# Antibody mutations against a Symploca pentapeptide repeat protein

The target is a pentapeptide repeat-containing protein from unclassified Symploca.

Target sequence: MTNCRRVFIMGADLSDADLRFAFLRGADLRGTDLKGADLRGADLRGADLKGTNLRGADLRETNLRGADLRETDLWGVDFTSAEVNQARFGGNLLISEYGKLYLIERGAIVS

Starting Fv, numbered sequentially along each chain: VH: EVQLVESGGGVVQPGRSLRLSCAASGFTRTIYYMHWVRQAPGRGLEWVAVINVELGTTHYVDSVKGRFTISRDNSKNTLYLQMNSLRAEDTAVYFCASSLNLFNPAIDYWGQGTLVTVSS VL: DIQMTQSPSSLSASVGDRVTITCRASQSVDSFLNWYQQKPGKAPNLLIFAASSLRSGVPSRFSGSGSGTEFTLTISSLQPEDFAAYYCLQNLFLPQTFGQGTRLEIK

The predicted pose of the binder on its target:
Amino acid sequence: MTNCRRVFIMGADLSDADLRFAFLRGADLRGTDLKGADLRGADLRGADLKGTNLRGADLRETNLRGADLRETDLWGVDFTSAEVNQARFGGNLLISEYGKLYLIERGAIVS
Amino acid sequence: EVQLVESGGGVVQPGRSLRLSCAASGFTRTIYYMHWVRQAPGRGLEWVAVINVELGTTHYVDSVKGRFTISRDNSKNTLYLQMNSLRAEDTAVYFCASSLNLFNPAIDYWGQGTLVTVSS
Amino acid sequence: DIQMTQSPSSLSASVGDRVTITCRASQSVDSFLNWYQQKPGKAPNLLIFAASSLRSGVPSRFSGSGSGTEFTLTISSLQPEDFAAYYCLQNLFLPQTFGQGTRLEIK
């Protein structure tokens, strides 16, 4: 029982997964591993991604409006044409002043 | 093969203008930022300016504000540095450079540099 | 602007030596510290990013450590091709700022 829970704490290991155009509006994705995932065109409006590993994920053309991306690892993420209005960021690893200014200009809430 | 090739360097008198160009080619990943970095002969590196490729927003080191303008032509994938009111202390090799990480923009790729000499 | 101070300004060493170069920031830059190598007449080349992450293709004898205001570049066993200038760069704040450089010369 306990060993199965440890295996499923990472639950959906979706690293390198093809999630293009996925319907994930409002989804609870906390605890998933999305490293290197292809999320192009996915609908993630209002999704809870807090603390998720997004390192190297492709988020081009995603809809992240109102999503929670606080405490995510965003190293190497491609946000080209993503919609980040009202998305929440904060406590993220390795976001410089450059990154914060970019997110604010795109309408995100940066704490 | 990733390449950044600067051009437009030369010798100019103080108070004159010069425009540097940098042609980028061979990139398969998104370039988020392009930079100019300079190095006076026998001296260290100095970061000069940056442009965000998507947003067109710019930032400059204080010593060049109001005199230098960084800009980009997306259709030609070319970076520019317009240098006005040049001073002797602007004498340097000017490097074009690029960052491929949006949130932690280490300077990943560099051109060979082009020499600008400002002297009477 | 963040001032970055490298120590030493120059250093003579022999092949096989362990070399340590320090970089101090005037205020915390967290782990937003990069190390560059520059050979004479060449453009700089990125060695270390995010204080301690080795760029792909850089020999494992190079390592970086530190956070906040104090950072160290270490070359564990100096090779002939390592004689160059070394620069730290902070990229947390705008403008980005380089250290003044460390010239590493053959003894």

All structures and binding effects here are computed predictions, not measurements.

## Mutant 1: VH L102N and P105V

Problem: How do these CDR-H3 mutations affect predicted binding relative to the starting design, our first reference?

Solution: Very negatively. In the reference, VH L102 rests against target Y102 and VH P105 against target Y98. The mutant cannot be placed reliably, perhaps because it gives up both a hydrophobic side chain and proline's rigidity.

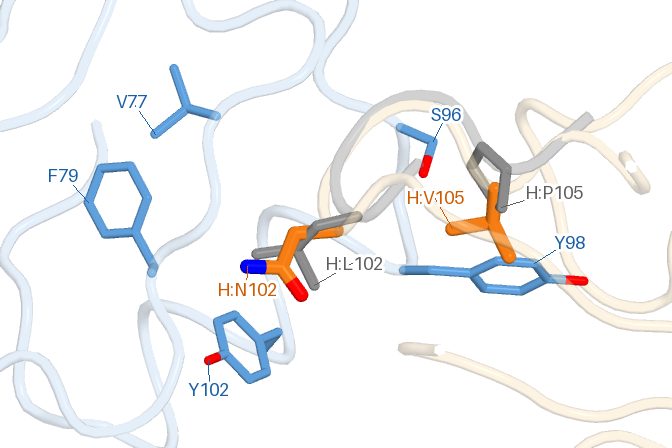
VH L102N and P105V near target Y98 and Y102, with old side chains gray, new ones orange and target residues blue. Throughout, dashed lines are the polar contacts of just the one model drawn; only those that persist from model to model count as bonds in the text.

## Mutant 2: VH N101G and VL L92I

Problem: Is the target predicted to be bound less tightly?

Solution: Yes, less tightly. VL I92 keeps the backbone hydrogen bond to target E97, but VH G101 loses asparagine's contact with target W75, a plausible cost.

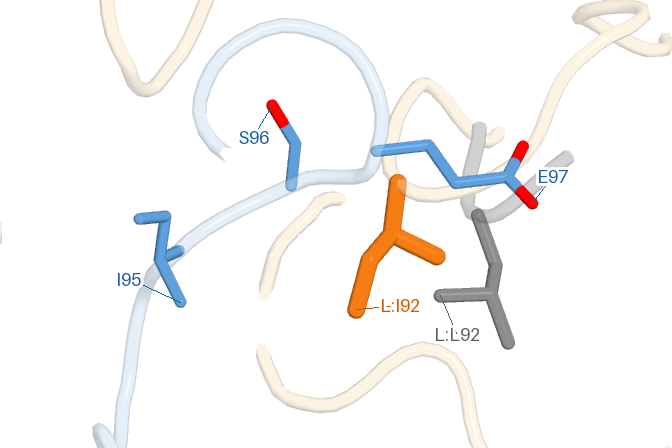
VL L92I beside target S96 and E97.

## Mutant 3: VH F103Y and VL F32M

Problem: True or false: these mutations favor predicted binding.

Solution: False; they disfavor it. VH F103 sits among target L74, F79, I95, G99 and L103. Tyrosine trades target L74 for Y102, and its hydroxyl may suit this nonpolar pocket poorly. VL M32 also loses target I95, so the cause is uncertain.

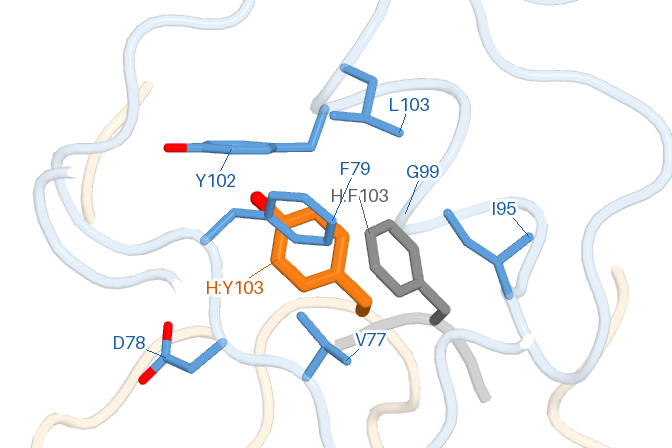
VH F103Y among target F79, I95 and L103.

## Mutant 4: VL F93Y and L94F

Problem: Could you say whether this pair is favorable for predicted binding?

Solution: It is roughly neutral. VL F94 keeps its contacts with target E97 and Y98 and reaches L101, while VL Y93 only grazes the target. The extra contact brings no evident gain.

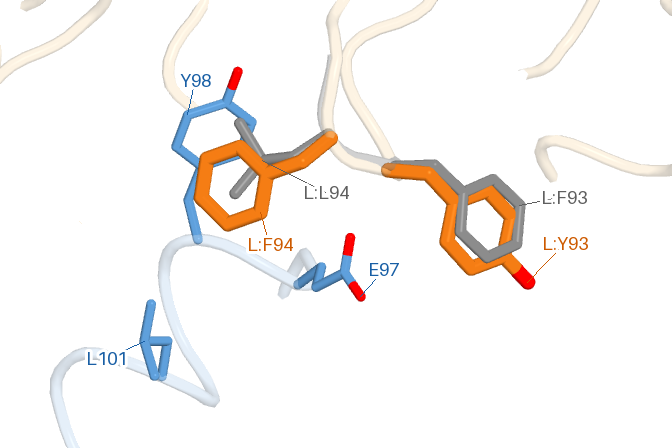
VL F93Y and L94F near target E97, Y98 and L101.

## Mutant 5: VH N101D and N104Y

Problem: Is predicted binding diminished in this mutant?

Solution: No; it is enhanced, and this becomes the reference. Both asparagines touch target W75. Their replacements reach new partners: VH D101 hydrogen-bonds to the target G76 backbone, and the larger VH Y104 spans target W75 and L94. Either could explain the gain.

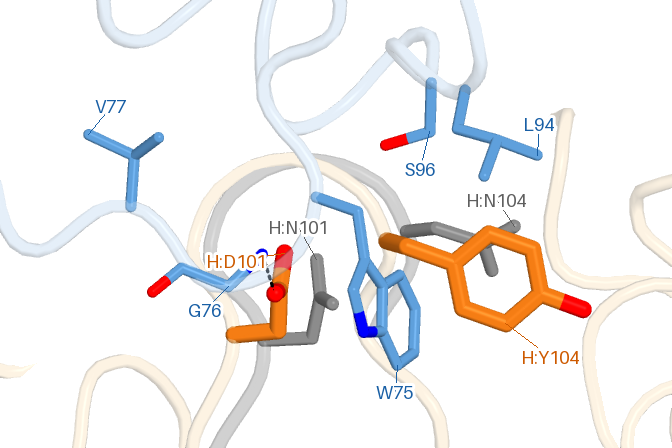
VH N101D and N104Y near target W75, G76 and L94.

## Mutant 6: VH Y32H and Y33L, VL S31L and N91T

Problem: How is predicted binding affected?

Solution: It isn't, really. VH H32 exchanges a hydrogen bond to target D78 for contact with T80, VH L33 still meets target Y98, and VL T91 remains marginal. VL L31 gains target W75 while VL F49 loses it. Gains and losses may cancel.

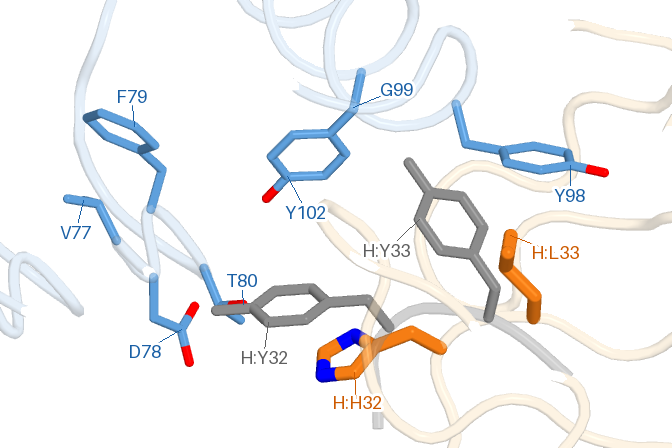
VH Y32H and Y33L near target D78, T80 and Y98.

## Mutant 7: VH Y32A and L55I

Problem: Is the target expected to be bound less tightly?

Solution: No, about equally tightly. VH A32 loses the hydrogen bond to target D78, suggesting that bond is dispensable here. VH I55 preserves leucine's contacts with target Y102 and E105.

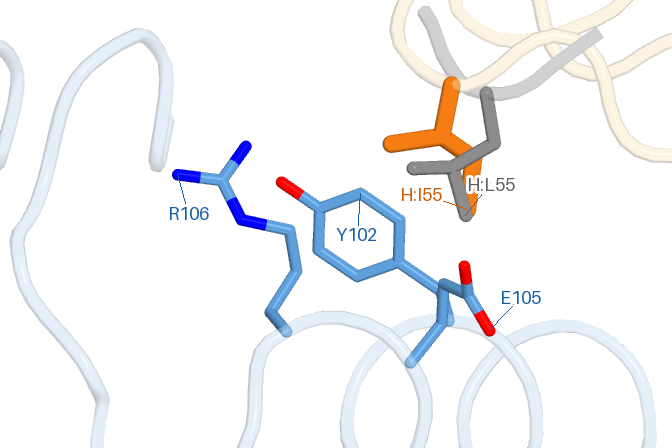
VH L55I beside target Y102 and E105.

## Mutant 8: VL F32I, R55Y, F93Y and P95Q

Problem: True or false: these mutations favor predicted binding.

Solution: True, and this becomes the reference. VL Y93 lies against target E97, which phenylalanine only brushes. The smaller VL I32 loses target I95 but keeps L94, while VL positions 55 and 95 remain out of steady contact. New hydrogen bonds join VH Y32 to target T80 and the VL L94 backbone to target Y98. The fit may shift, but no single mutation can be credited.

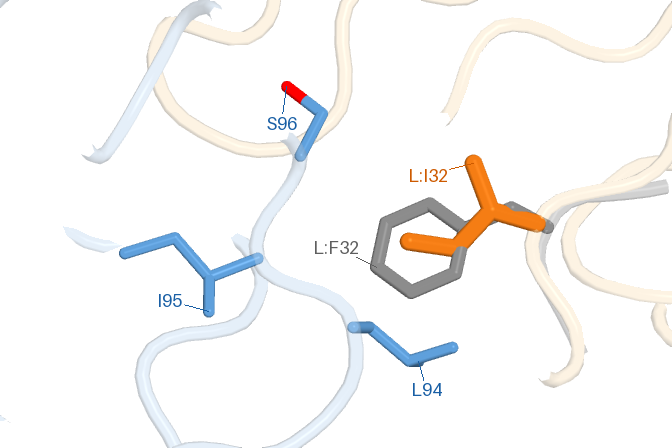
VL F32I beside target L94, I95 and S96.

## Mutant 9: VH A106I and VL L94I

Problem: Is this pair favorable for predicted binding?

Solution: Yes, favorable, and it becomes the reference. VH I106 reaches target W75, where alanine makes no steady contact. VL I94 retains target E97 and Y98 and adds L101. Extra hydrophobic burial probably helps, though reaching L101 brings no gain in mutant 4.

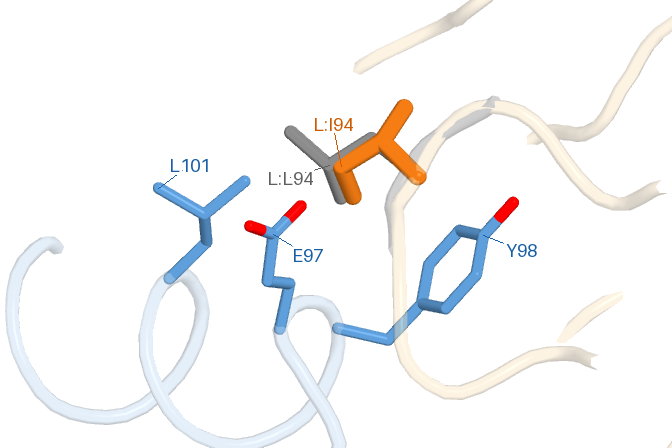
VL L94I near target E97, Y98 and L101.

## Mutant 10: VH Y33F and L55I

Problem: Is predicted binding diminished in this mutant?

Solution: Yes, diminished. VH F33 still meets target Y98, but VH I55 loses target E105 and VH L102 loses target F79. In mutant 7, isoleucine keeps E105 without evident penalty, so its effect may depend on its surroundings.

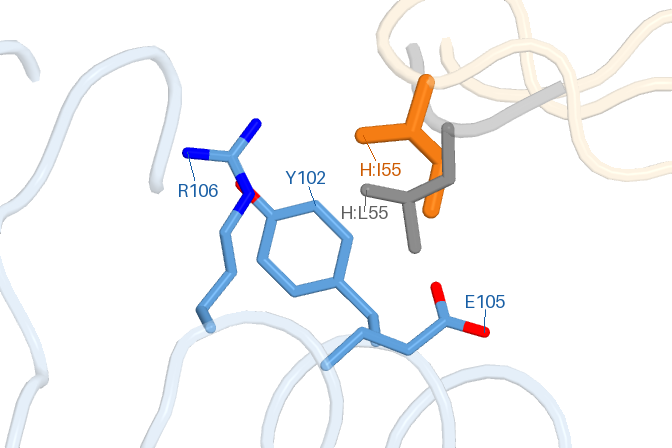
VH L55I near target Y102, E105 and R106.

## Mutant 11: VH L55E and VL Y93R

Problem: How is predicted binding affected?

Solution: Very negatively, despite salt bridges from VH E55 to target R106 and VL R93 to target E97. Glutamate replaces leucine's packing against target E105 with a nearby like charge. Repulsion and the cost of stripping water from charged groups may outweigh both bridges.

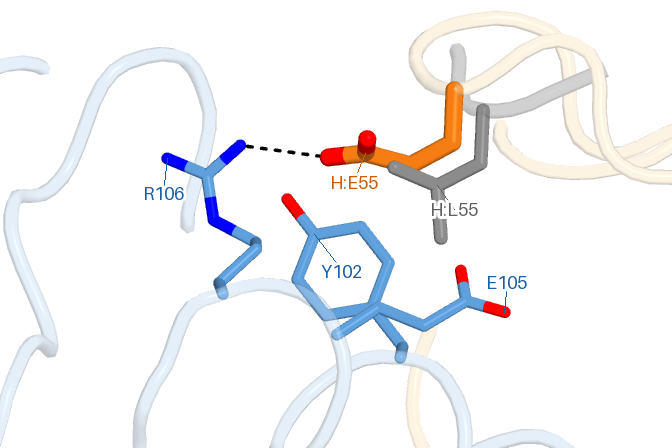
VH L55E near target E105 and R106.

## Mutant 12: VH L55V and Y104W

Problem: Is the target predicted to be bound less tightly?

Solution: Yes, less tightly. The shorter VH V55 keeps target Y102 but loses E105. The bulkier VH W104 keeps target L94 but trades W75 for S96. Either loss could matter.

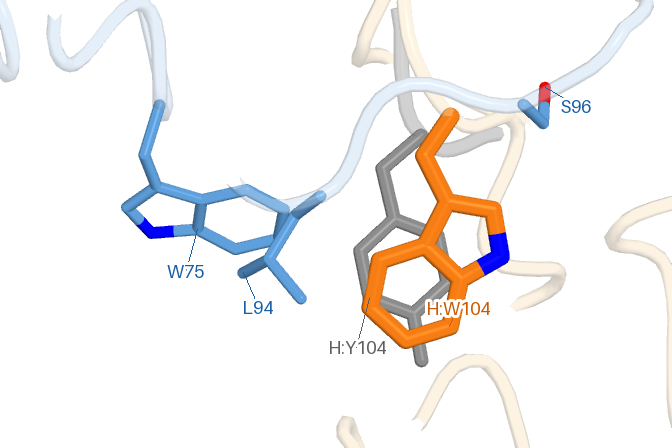
VH Y104W near target W75, L94 and S96.

## Mutant 13: VH F103R and VL Y93H

Problem: True or false: these mutations favor predicted binding.

Solution: False; they strongly disfavor it. VL H93 still touches target E97, whereas VH R103 loses phenylalanine's contacts with target F79 and L103. A charge in this hydrophobic pocket is the likely problem, despite an added backbone hydrogen bond to target G99.

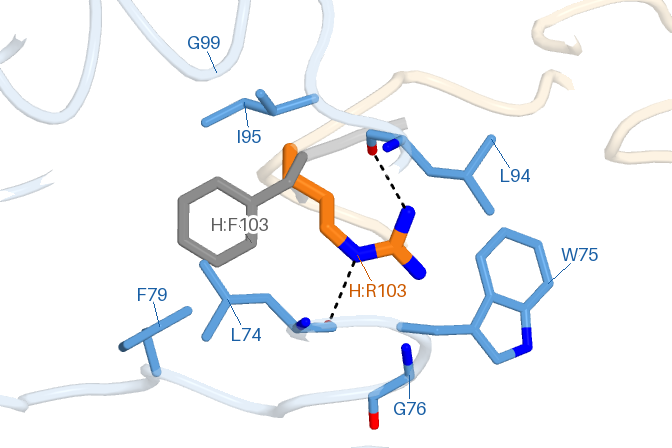
VH F103R among target L74, W75, F79 and I95.

## Mutant 14: VH Y32S, E54V, L102P and P105N

Problem: Would you call this set favorable for predicted binding?

Solution: No, highly unfavorable. VH S32 loses hydrogen bonds to target D78, F79 and T80. VH V54 loses the target R106 salt bridge and Y102 hydrogen bond. VH P102 loses target F79, although VH N105 retains target Y98. Moving the proline may also distort CDR-H3.

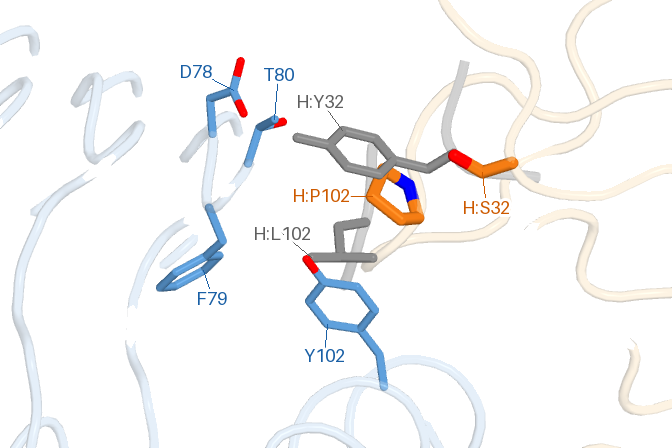
VH Y32S and L102P near target D78, F79, T80 and Y102.

## Mutant 15: VL N91Y and Y93I

Problem: Is predicted binding diminished in this mutant?

Solution: Yes, greatly. VL Y91, like asparagine, only skims the target, and VL I93 keeps target E97, so their own contacts explain little. Elsewhere, VH Y32 loses its bonds to target D78 and F79, and VH D101 loses target W75, hinting that the added bulk shifts the interface.

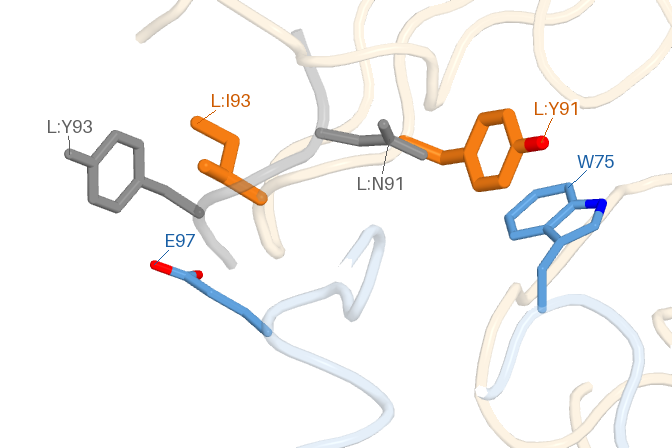
VL N91Y and Y93I near target W75 and E97.

## What the target wants

Mutant 9 is best overall, with far better predicted binding than the start. It carries VH N101D, N104Y and A106I, plus VL F32I, R55Y, F93Y, L94I and P95Q.

Final sequence: VH: EVQLVESGGGVVQPGRSLRLSCAASGFTRTIYYMHWVRQAPGRGLEWVAVINVELGTTHYVDSVKGRFTISRDNSKNTLYLQMNSLRAEDTAVYFCASSLDLFYPIIDYWGQGTLVTVSS VL: DIQMTQSPSSLSASVGDRVTITCRASQSVDSILNWYQQKPGKAPNLLIFAASSLYSGVPSRFSGSGSGTEFTLTISSLQPEDFAAYYCLQNLYIQQTFGQGTRLEIK

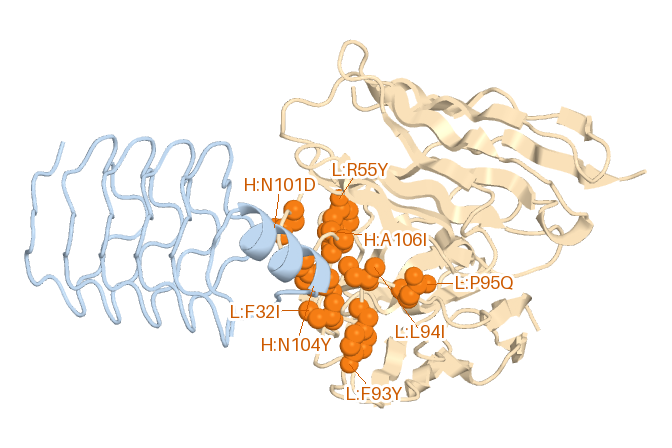
The final complex, with target pale blue, binder pale orange and side chains differing from the start as orange spheres.

Because mutations come in groups, individual preferences are inferences. The predictions favor phenylalanine at VH 103 in the target's hydrophobic pocket, flanked by VH L102 and P105. Around target W75 they favor aromatic VH Y104, aliphatic VH I106, and VH D101 bonding to the neighboring G76 backbone.

Along the target helix, they favor tyrosine at VL 93 against E97, isoleucine at VL 94 against Y98 and L101, leucine at VH 55 against Y102 and E105, and glutamate at VH 54 paired with R106. VH 32 appears more tolerant.

They disfavor polar or charged groups at VH 103, an acid beside target E105, a large ring at VL 91, and replacing VH L102 and P105 together.